# Mutations in a nanobody designed against a DUF3301 domain-containing protein

Target, a DUF3301 domain-containing protein from Pseudomonadota: MENLLLLGLIGLGVWFWLDSMNARERAVAAAIRACKEINVQFLDQTVALESLKPARNANGHLVWRRTYGFEYSLQGVERRRGRAILRGRVLEQVQLDTDDGAIIEQYE

Starting nanobody, numbered sequentially along the chain: QLQLVESGGGLVQAGGSMRLSCAASRNNSGNIMGWHRQAPGKQRELVAKIIGRFTGYADSVKGRFTISRDNTKNTVYLQMNSLKVEDTAVYYCAAYQIITGQRYWGQGTQVTVSS

Backbone model:
């Protein structure tokens, strides 16, 4: 009984780690794409998880809703923040902060 | 120098719809394009903005106004539905260059909503 519970916990931990890596990879791709779209430089190694909350996907299944923060630069001088929000492995929103206020791409 | 030309303004009854257009003199895909408005005696305020697939709206117009862009014509549109008398203002097209902080304005078009 205890060995089966331990194996189950290890299995969940591995699954969570793989799910987290996949979501982070999608957040990085979204940040690169967004920065390219507005001609600013994405700053490598700035992607960090800011929020992790349970949520349901479009099918009603329980998934993690993850908010990733990242930074981009204006010609190497000023840094600005952005956010990518994933619901499970599906991109929900990308937000970029600008001097003229936030701009948002909402996914369905 | 970037030039912006607005069209589509005029008189409309409350509850009606109107579409504004803003044509740019050259490719401005790297700029935030948008609409601001200024009612008599009030400060100019943001209405809507767009760059690529990113948008932003003032709270007072969310759900009623839609900004869109024709990628091939260097033209930005503001579709205004369910117009109210409070929407009466001069509407200005604007371009904001993120990298330099420079902003360019059109000459404006009058939108008048009558009850």
């Amino acid at each position: 009984m205890e060995n089966l519970l331990l194996l189950g916990l290890i299995g969940l931990g591995v699954w969570f780690w793989l799910d987290s890596m996949n979501a982070r990879e999608r957040a990085v791709a979204a940040a690169i794409r967004a920065c390219k779209e507005i001609n600013v430089q994405f700053l490598d190694q700035t992607v960090a998880l800011e929020s992790l909350k349970p949520a349901r996907n479009a099918n009603g299944h329980l998934v993690w809703r993850r908010t990733y923060g990242f930074e981009y630069s204006l010609q190497g001088v000023e840094r600005r923040r952005g956010r990518a929000i994933l619901r499970g492995r599906v991109l929900e929103q990308v937000q970029l902060d600008t001097d003229d206020g936030a701009i948002i791409e909402q996914y369905e | 120098q970037l030039q912006l030309v607005e069209s589509g303004g005029g008189l409309v009854q409350a509850g009606g719809s109107m579409r504004l257009s803003c044509a740019a003199s050259r490719n401005n895909s790297g700029n935030i394009m948008g609409w601001h408005r200024q009612a008599p005696g009030k400060q100019r305020e943001l209405v809507a903005k767009i760059i690529g697939r990113f948008t932003g709206y003032a709270d007072s117009v969310k759900g009623r106004f839609t900004i869109s862009r024709d990628n091939t014509k260097n033209t930005v549109y503001l579709q205004m539905n369910s117009l109210k008398v409070e929407d009466t203002a001069v509407y200005y097209c604007a371009a904001y260059q993120i990298i330099t902080g420079q902003r360019y304005w059109g000459q404006g078009t009058q939108v008048t909503v009558s009850s």

All structures and binding outcomes are predictions drawn from modelled interfaces, not measurements.

## K49I, R53E and Y96I

The nanobody received K to I at position 49 and R to E at position 53 in CDR2, plus Y to I at position 96 in CDR3. K49 had contacted target D100 and I103, R53 had formed salt bridges with target E37 and E105, and Y96 had rested against target D100.

Predicted affinity decreased sharply, and the starting design remained the current lead. No reliable binding mode emerged. Placing glutamate near two target glutamates may have caused repulsion, although that mutation was not isolated.

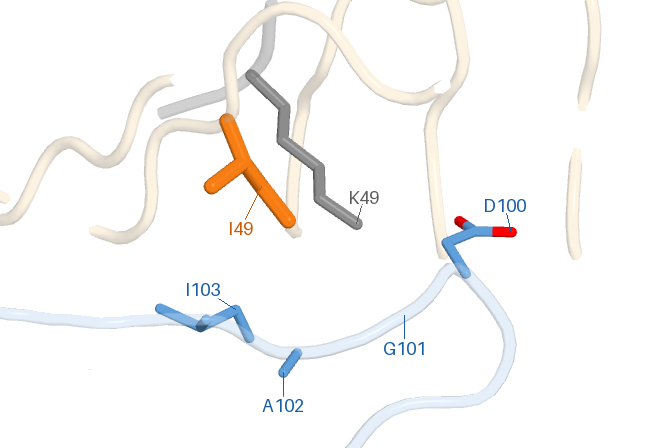
K49I near target D100 and I103, with the old side chain gray, the new one orange and target residues blue. These views use one predicted model apiece and draw its polar contacts as dashes; the description keeps to bonds found in a majority of the models.

## I98L

This variant changed I to L at position 98 in CDR3, where isoleucine had touched target I38 and L74.

The mutation was predicted to be beneficial and was kept. Leucine contacted target L74 and T98, while binder R53, F54 and Y96 gained packing against target E37, I38 and D99, respectively. Moving the side-chain branch outward may have let neighboring residues settle closer.

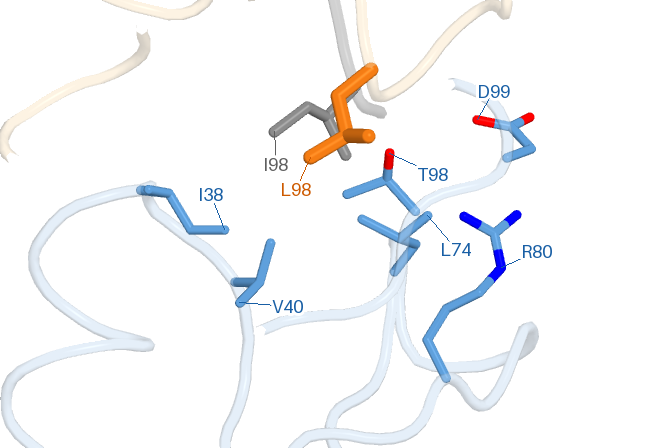
I98L among target I38, L74 and T98.

## I51L, G56N and I99Q

I to L at position 51 and G to N at position 56 in CDR2 accompanied I to Q at position 99 in CDR3. I51 had touched target I38 and I103, G56 had lacked a stable partner, and I99 had touched target Q75.

Predicted affinity increased, and all three mutations were carried forward. L51 preserved the hydrophobic contacts, N56 hydrogen-bonded to the target A102 backbone, and the Q99 backbone bonded to target Q75. Binder K49 also gained a salt bridge with target D100. Together, the added polar interactions plausibly explained the gain.

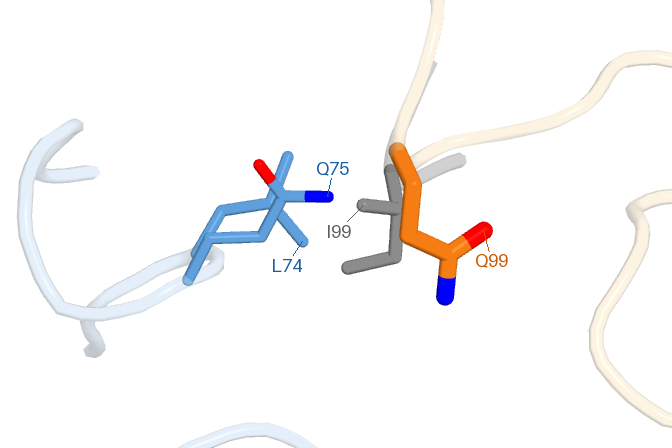
I99Q beside target L74 and Q75.

## L51D, T55M and R103K

The mutations were L to D at position 51, T to M at position 55 and R to K at position 103. In CDR2, L51 had contacted target I38 and I103, and T55 had paired backbones with target I104. In CDR3, R103 had formed a salt bridge with target D100.

The combination was predicted to be strongly deleterious and was discarded. The nanobody could not be placed confidently, perhaps because burying aspartate against isoleucines is costly.

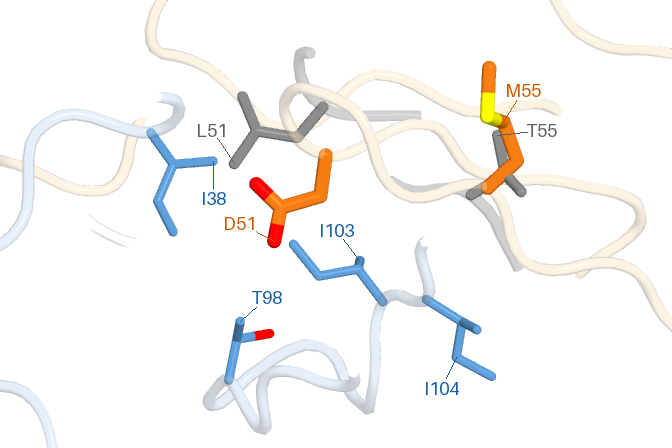
L51D and T55M overlaid on the earlier design's pose, near target I38, I103 and I104.

## N28I

The mutation N to I at position 28 replaced a CDR1 residue with no persistent target contact.

It was predicted to be neutral and was not retained. I28 also stayed off the target, which probably explained the indifference, although binder Y96 regained a contact with target D99.

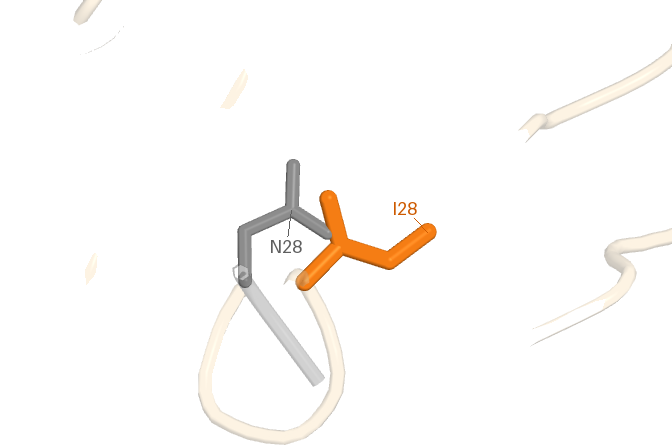
N28I, with no target residue close enough to draw.

## N31Y, F54L and Q99E

This variant combined N to Y at position 31, F to L at position 54 and Q to E at position 99. N31 in CDR1 had lacked stable contacts, and Q99 had bonded to target Q75. F54 in CDR2 had spanned the target's helix (A34, E37, I38) and strands (V94, L96, I103, I104, E105).

Predicted affinity decreased steeply, so the current lead stood. L54 reached only target L96, I103 and I104, E99 lost the hydrogen bond, Y31 remained unengaged, and binder K49 left target I103. Reduced packing may have contributed, but no single mutation could be blamed.

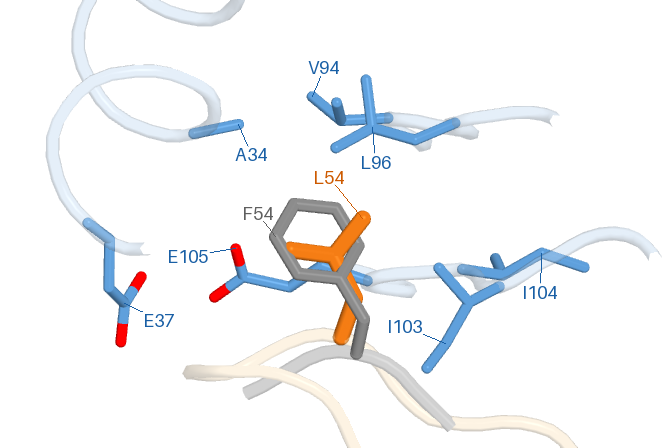
F54L amid target A34, E37, L96 and I103.

## R53Y, L98V and Q99N

R to Y at position 53 came with L to V at position 98 and Q to N at position 99. R53 had engaged target E37 and E105, L98 had touched target L74 and T98, and Q99 had bonded to target Q75.

The variant was expected to hurt binding badly and was dropped. No dependable complex was obtained. Losing the salt bridge to target E37 while shortening two CDR3 side chains was a possible cause.

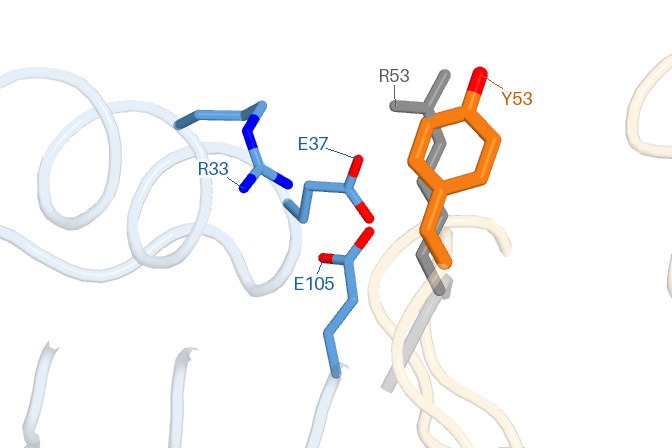
R53Y near target R33, E37 and E105.

## Y96R, Q97D and Q99L

CDR3 received Y to R at position 96, Q to D at position 97 and Q to L at position 99. Y96 had touched target D100, Q97 had lacked a steady partner, and Q99 had bonded to target Q75.

The set was predicted to be harmful and was not adopted. R96 formed a salt bridge with target D99, L99 touched target L74 and Q75, and D97 stayed unengaged. These gains may not have offset losing the hydrogen bond and the salt bridge between binder K49 and target D100.

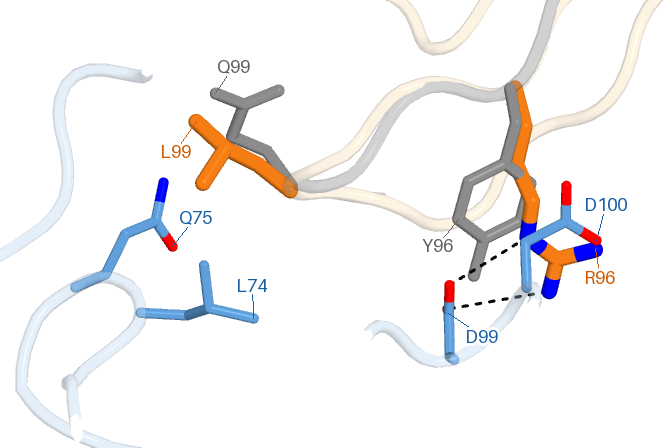
Q99L and Y96R with target L74, Q75, D99 and D100.

## L51Q

A single mutation, L to Q at position 51, replaced the leucine lying against target I38 and I103.

A large decrease in predicted affinity followed, and leucine was kept. The binding mode became uncertain, suggesting that a polar amide suited this hydrophobic patch poorly.

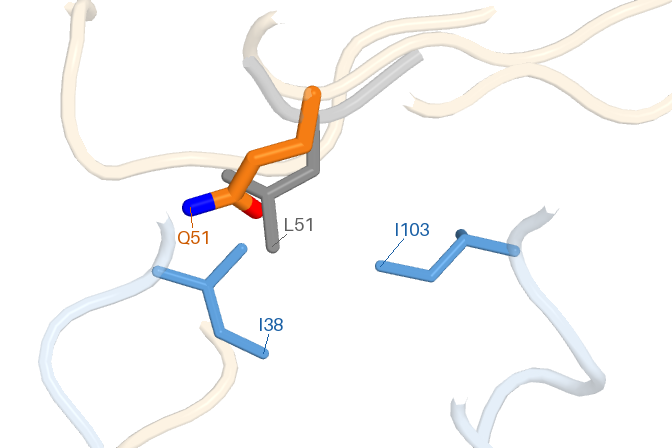
L51Q beside target I38 and I103.

## G30Q, N31Y and G101K

G to Q at position 30 and N to Y at position 31 in CDR1 joined G to K at position 101 in CDR3. None of the original residues had contacted the target steadily.

The variant was predicted to be helpful and became the current lead. K101 formed salt bridges with target E78 and D99, despite the nearby positive charge of target R80, and binder Y96 gained a hydrogen bond to target D99. Q30 only grazed target I38 and N39, and Y31 found no partner. Charge pairing by K101 was the likeliest explanation, though it was not tested alone.

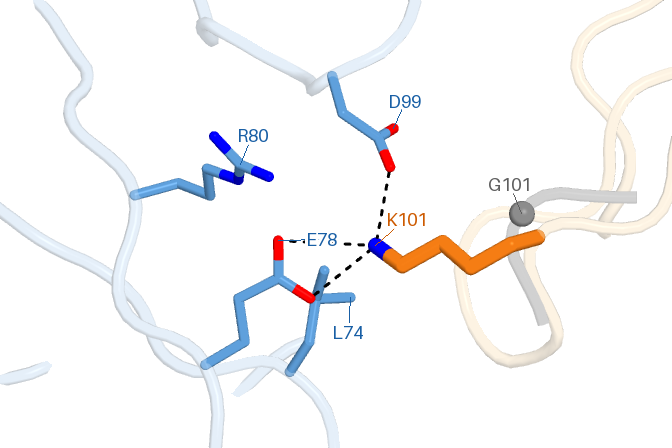
G101K among target E78, R80 and D99.

## F54H

This variant changed F to H at position 54, where the phenyl ring had bridged the target's helix and strands.

The mutation was predicted to be highly deleterious and was rejected. Histidine kept the strand contacts but lost target E37 and I38, while binder I32 gained target T98. The smaller, more polar ring probably matched this largely hydrophobic site less well.

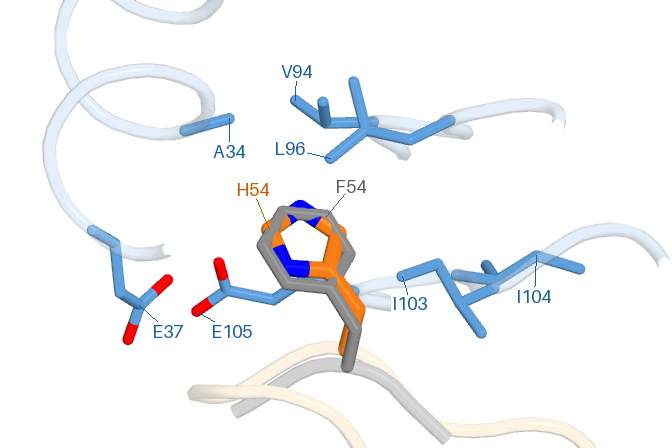
F54H amid target A34, E37, V94 and L96.

## Q30H, G52Q and Y96K

The mutations were Q to H at position 30, G to Q at position 52 and Y to K at position 96. Q30 had brushed target I38 and N39, G52 in CDR2 had skimmed target E37, and Y96 had engaged target D99 and D100.

They were predicted to be harmless but were not carried forward. H30 lost contact, Q52 leaned on target E37, and K96 formed a salt bridge with target D99 while still touching D100. Binder K101 lost its salt bridges, so gains and losses may have cancelled.

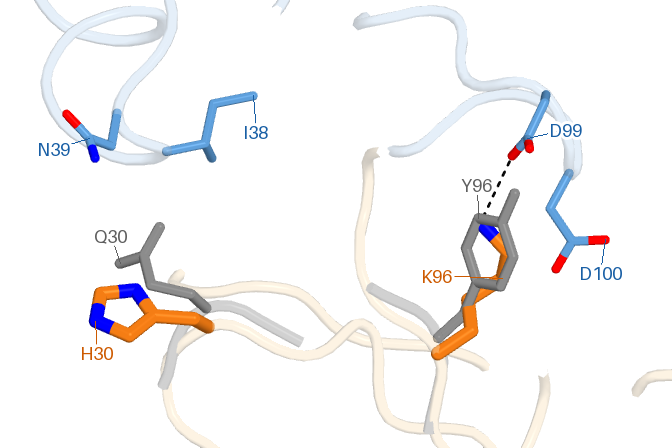
Y96K and Q30H with target I38, N39, D99 and D100.

## F54L, Q97D and Q102E

F to L at position 54 was combined with Q to D at position 97 and Q to E at position 102. F54 had spanned the target's helix and strands, whereas neither CDR3 glutamine had made lasting contact.

Predicted affinity was essentially unchanged, and the current lead stayed. L54 again reached only target L96, I103 and I104, and neither acidic residue engaged. The contacts did not explain this tolerance, which cautioned against attributing the earlier loss to leucine alone.

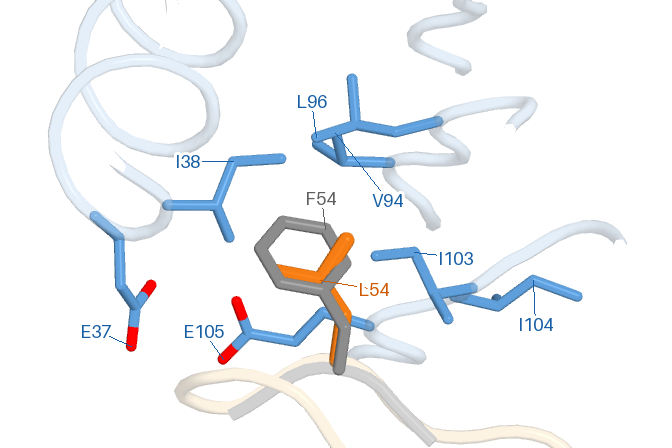
F54L near target I38, L96, I103 and I104.

## F54N

The mutation F to N at position 54 removed the ring seated among target A34, I38, V94, L96 and their neighbors.

Predicted affinity decreased greatly, so phenylalanine remained. Asparagine hydrogen-bonded to the target E105 backbone but lost the target's helix and V94. The new bond apparently could not replace the nonpolar packing.

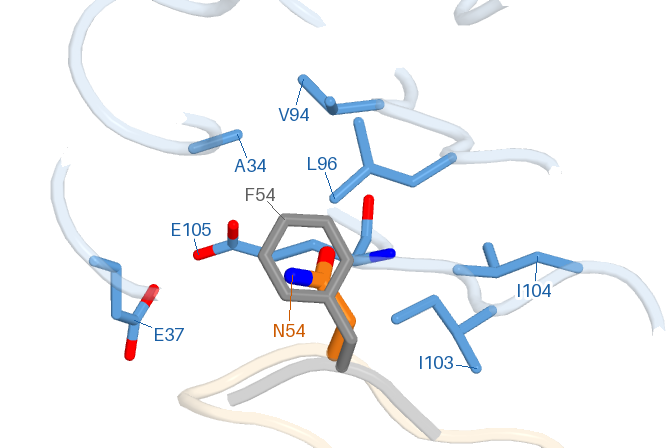
F54N with target A34, V94, L96 and E105.

## F54M, Y96H and R103K

This variant carried F to M at position 54, Y to H at position 96 and R to K at position 103. F54 had covered the target's helix and strands, Y96 had engaged target D99 and D100, and R103 had paired with target D100.

It was predicted to be very harmful and was set aside. H96 and K103 preserved their predecessors' contacts, but M54 lost the target's helix and V94. Binder K49 left target I103, and K101 lost its salt bridge to target D99. These losses may have acted together.

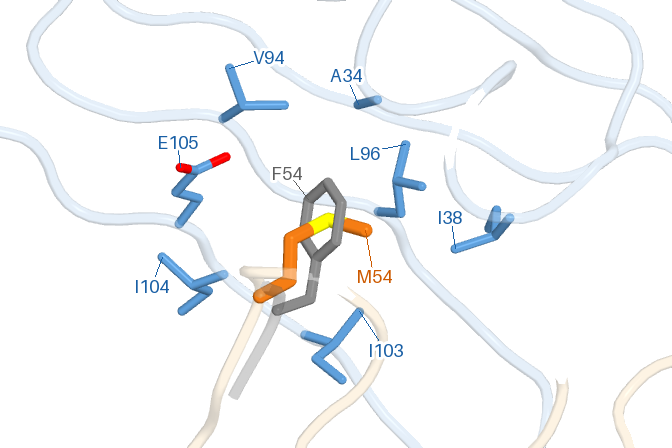
F54M among target A34, I38, V94 and L96.

## L51M, F54I and R103K

L to M at position 51 accompanied F to I at position 54 and R to K at position 103. L51 and F54 had shared target I38 and I103, and R103 had paired with target D100.

The mutations were expected to hurt severely and were discarded. No trustworthy pose resulted. Reshaping two neighboring hydrophobic side chains may have spoiled the fit despite conserving their chemistry.

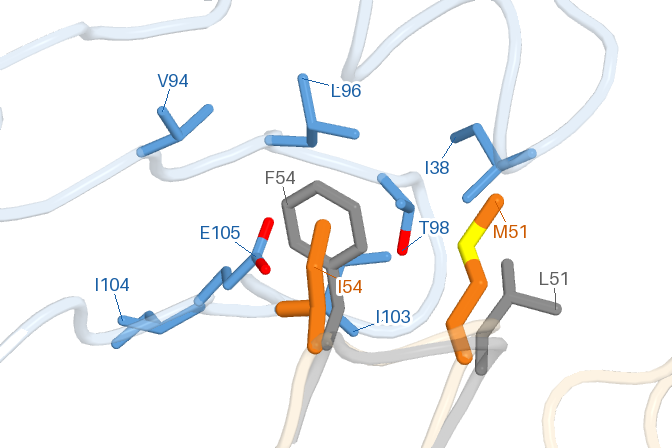
F54I and L51M overlaid on the earlier design's pose, near target I38, L96 and I103.

## Q30H, I32Q and Y96N

The nanobody received Q to H at position 30, I to Q at position 32 and Y to N at position 96. In CDR1, Q30 had grazed target I38 and N39, and I32 had grazed target T98 and D100. Y96 had lain against target D99 and D100.

Predicted affinity decreased sharply, leaving the current lead in place. Q32 hydrogen-bonded to target D100 and binder K49 to the target G101 backbone, but H30 and N96 made no stable contact. Asparagine was probably too short to reach the acidic loop, though its effect was not isolated.

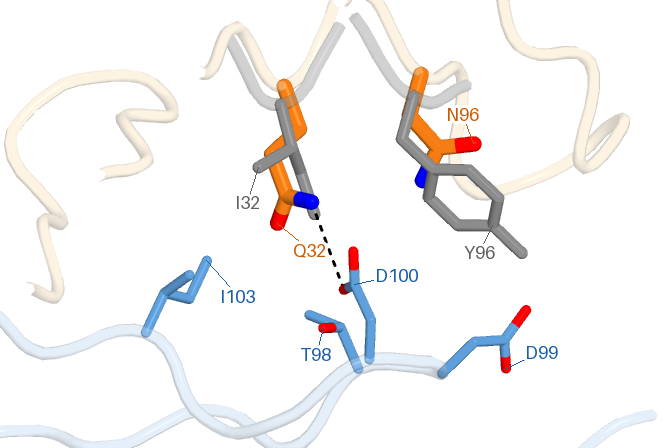
I32Q and Y96N near target T98, D99 and D100.

## F54W, T55I and Q99S

This variant combined F to W at position 54, T to I at position 55 and Q to S at position 99. F54 had spanned the target's helix and strands, T55 had paired backbones with target I104, and Q99 had touched target Q75.

The combination was predicted to be strongly deleterious and was not kept. W54 hydrogen-bonded to target E37 but lost I38, I55 preserved the backbone pairing, and the S99 backbone bonded to target Q75. Binder L51 lost target I103, and R53 lost its backbone bond to target E37, suggesting that added bulk displaced CDR2.

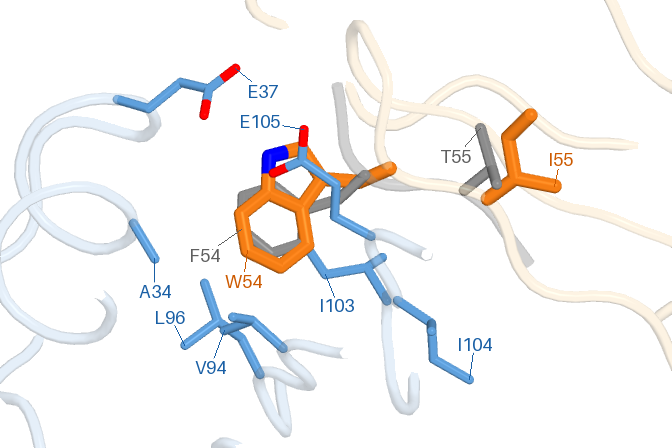
F54W and T55I with target E37, I103 and I104.

## The resulting design

The best design came from the variant that introduced Q30, Y31 and K101, and it also carried L51, N56, L98 and Q99. Its predicted affinity was far above that of the start, with moderate confidence in the modelled interface.

Final sequence: QLQLVESGGGLVQAGGSMRLSCAASRNNSQYIMGWHRQAPGKQRELVAKILGRFTNYADSVKGRFTISRDNTKNTVYLQMNSLKVEDTAVYYCAAYQLQTKQRYWGQGTQVTVSS

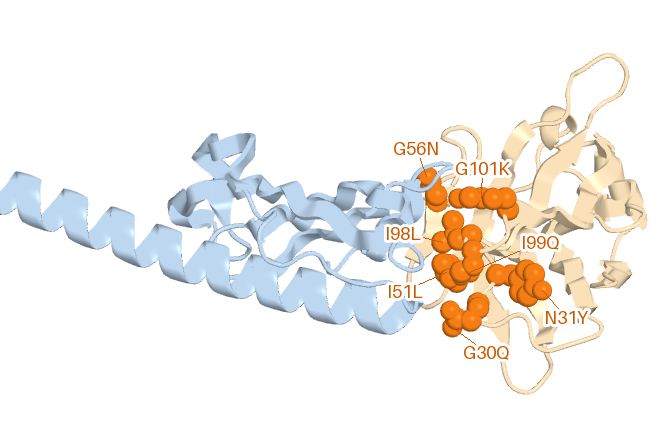
The final complex, with the target pale blue, the binder pale orange and side chains that differ from the start as orange spheres.

## What the predictions favored

In CDR2, the predictions favored leucine at position 51 against target I38 and I103, and phenylalanine at position 54 between the target's helix and strands. Around this hydrophobic core, binder T55 and N56 hydrogen-bonded to a target strand's backbone. In CDR3, they favored leucine at position 98, glutamine at position 99 beside target Q75, and a side chain at position 96, such as tyrosine, that reached target D99 and D100.

Positive charges suited the surrounding acidic residues: binder K49 and R103 met target D100, R53 met target E37 and E105, and K101 met target E78 and D99.

The predictions argued most clearly against polar residues at binder positions 51 and 54. Evidence from combined mutations also discouraged removing the CDR2 positive charges, shortening residue 96 or reshaping residue 54, where only leucine was tolerated, and only in one background.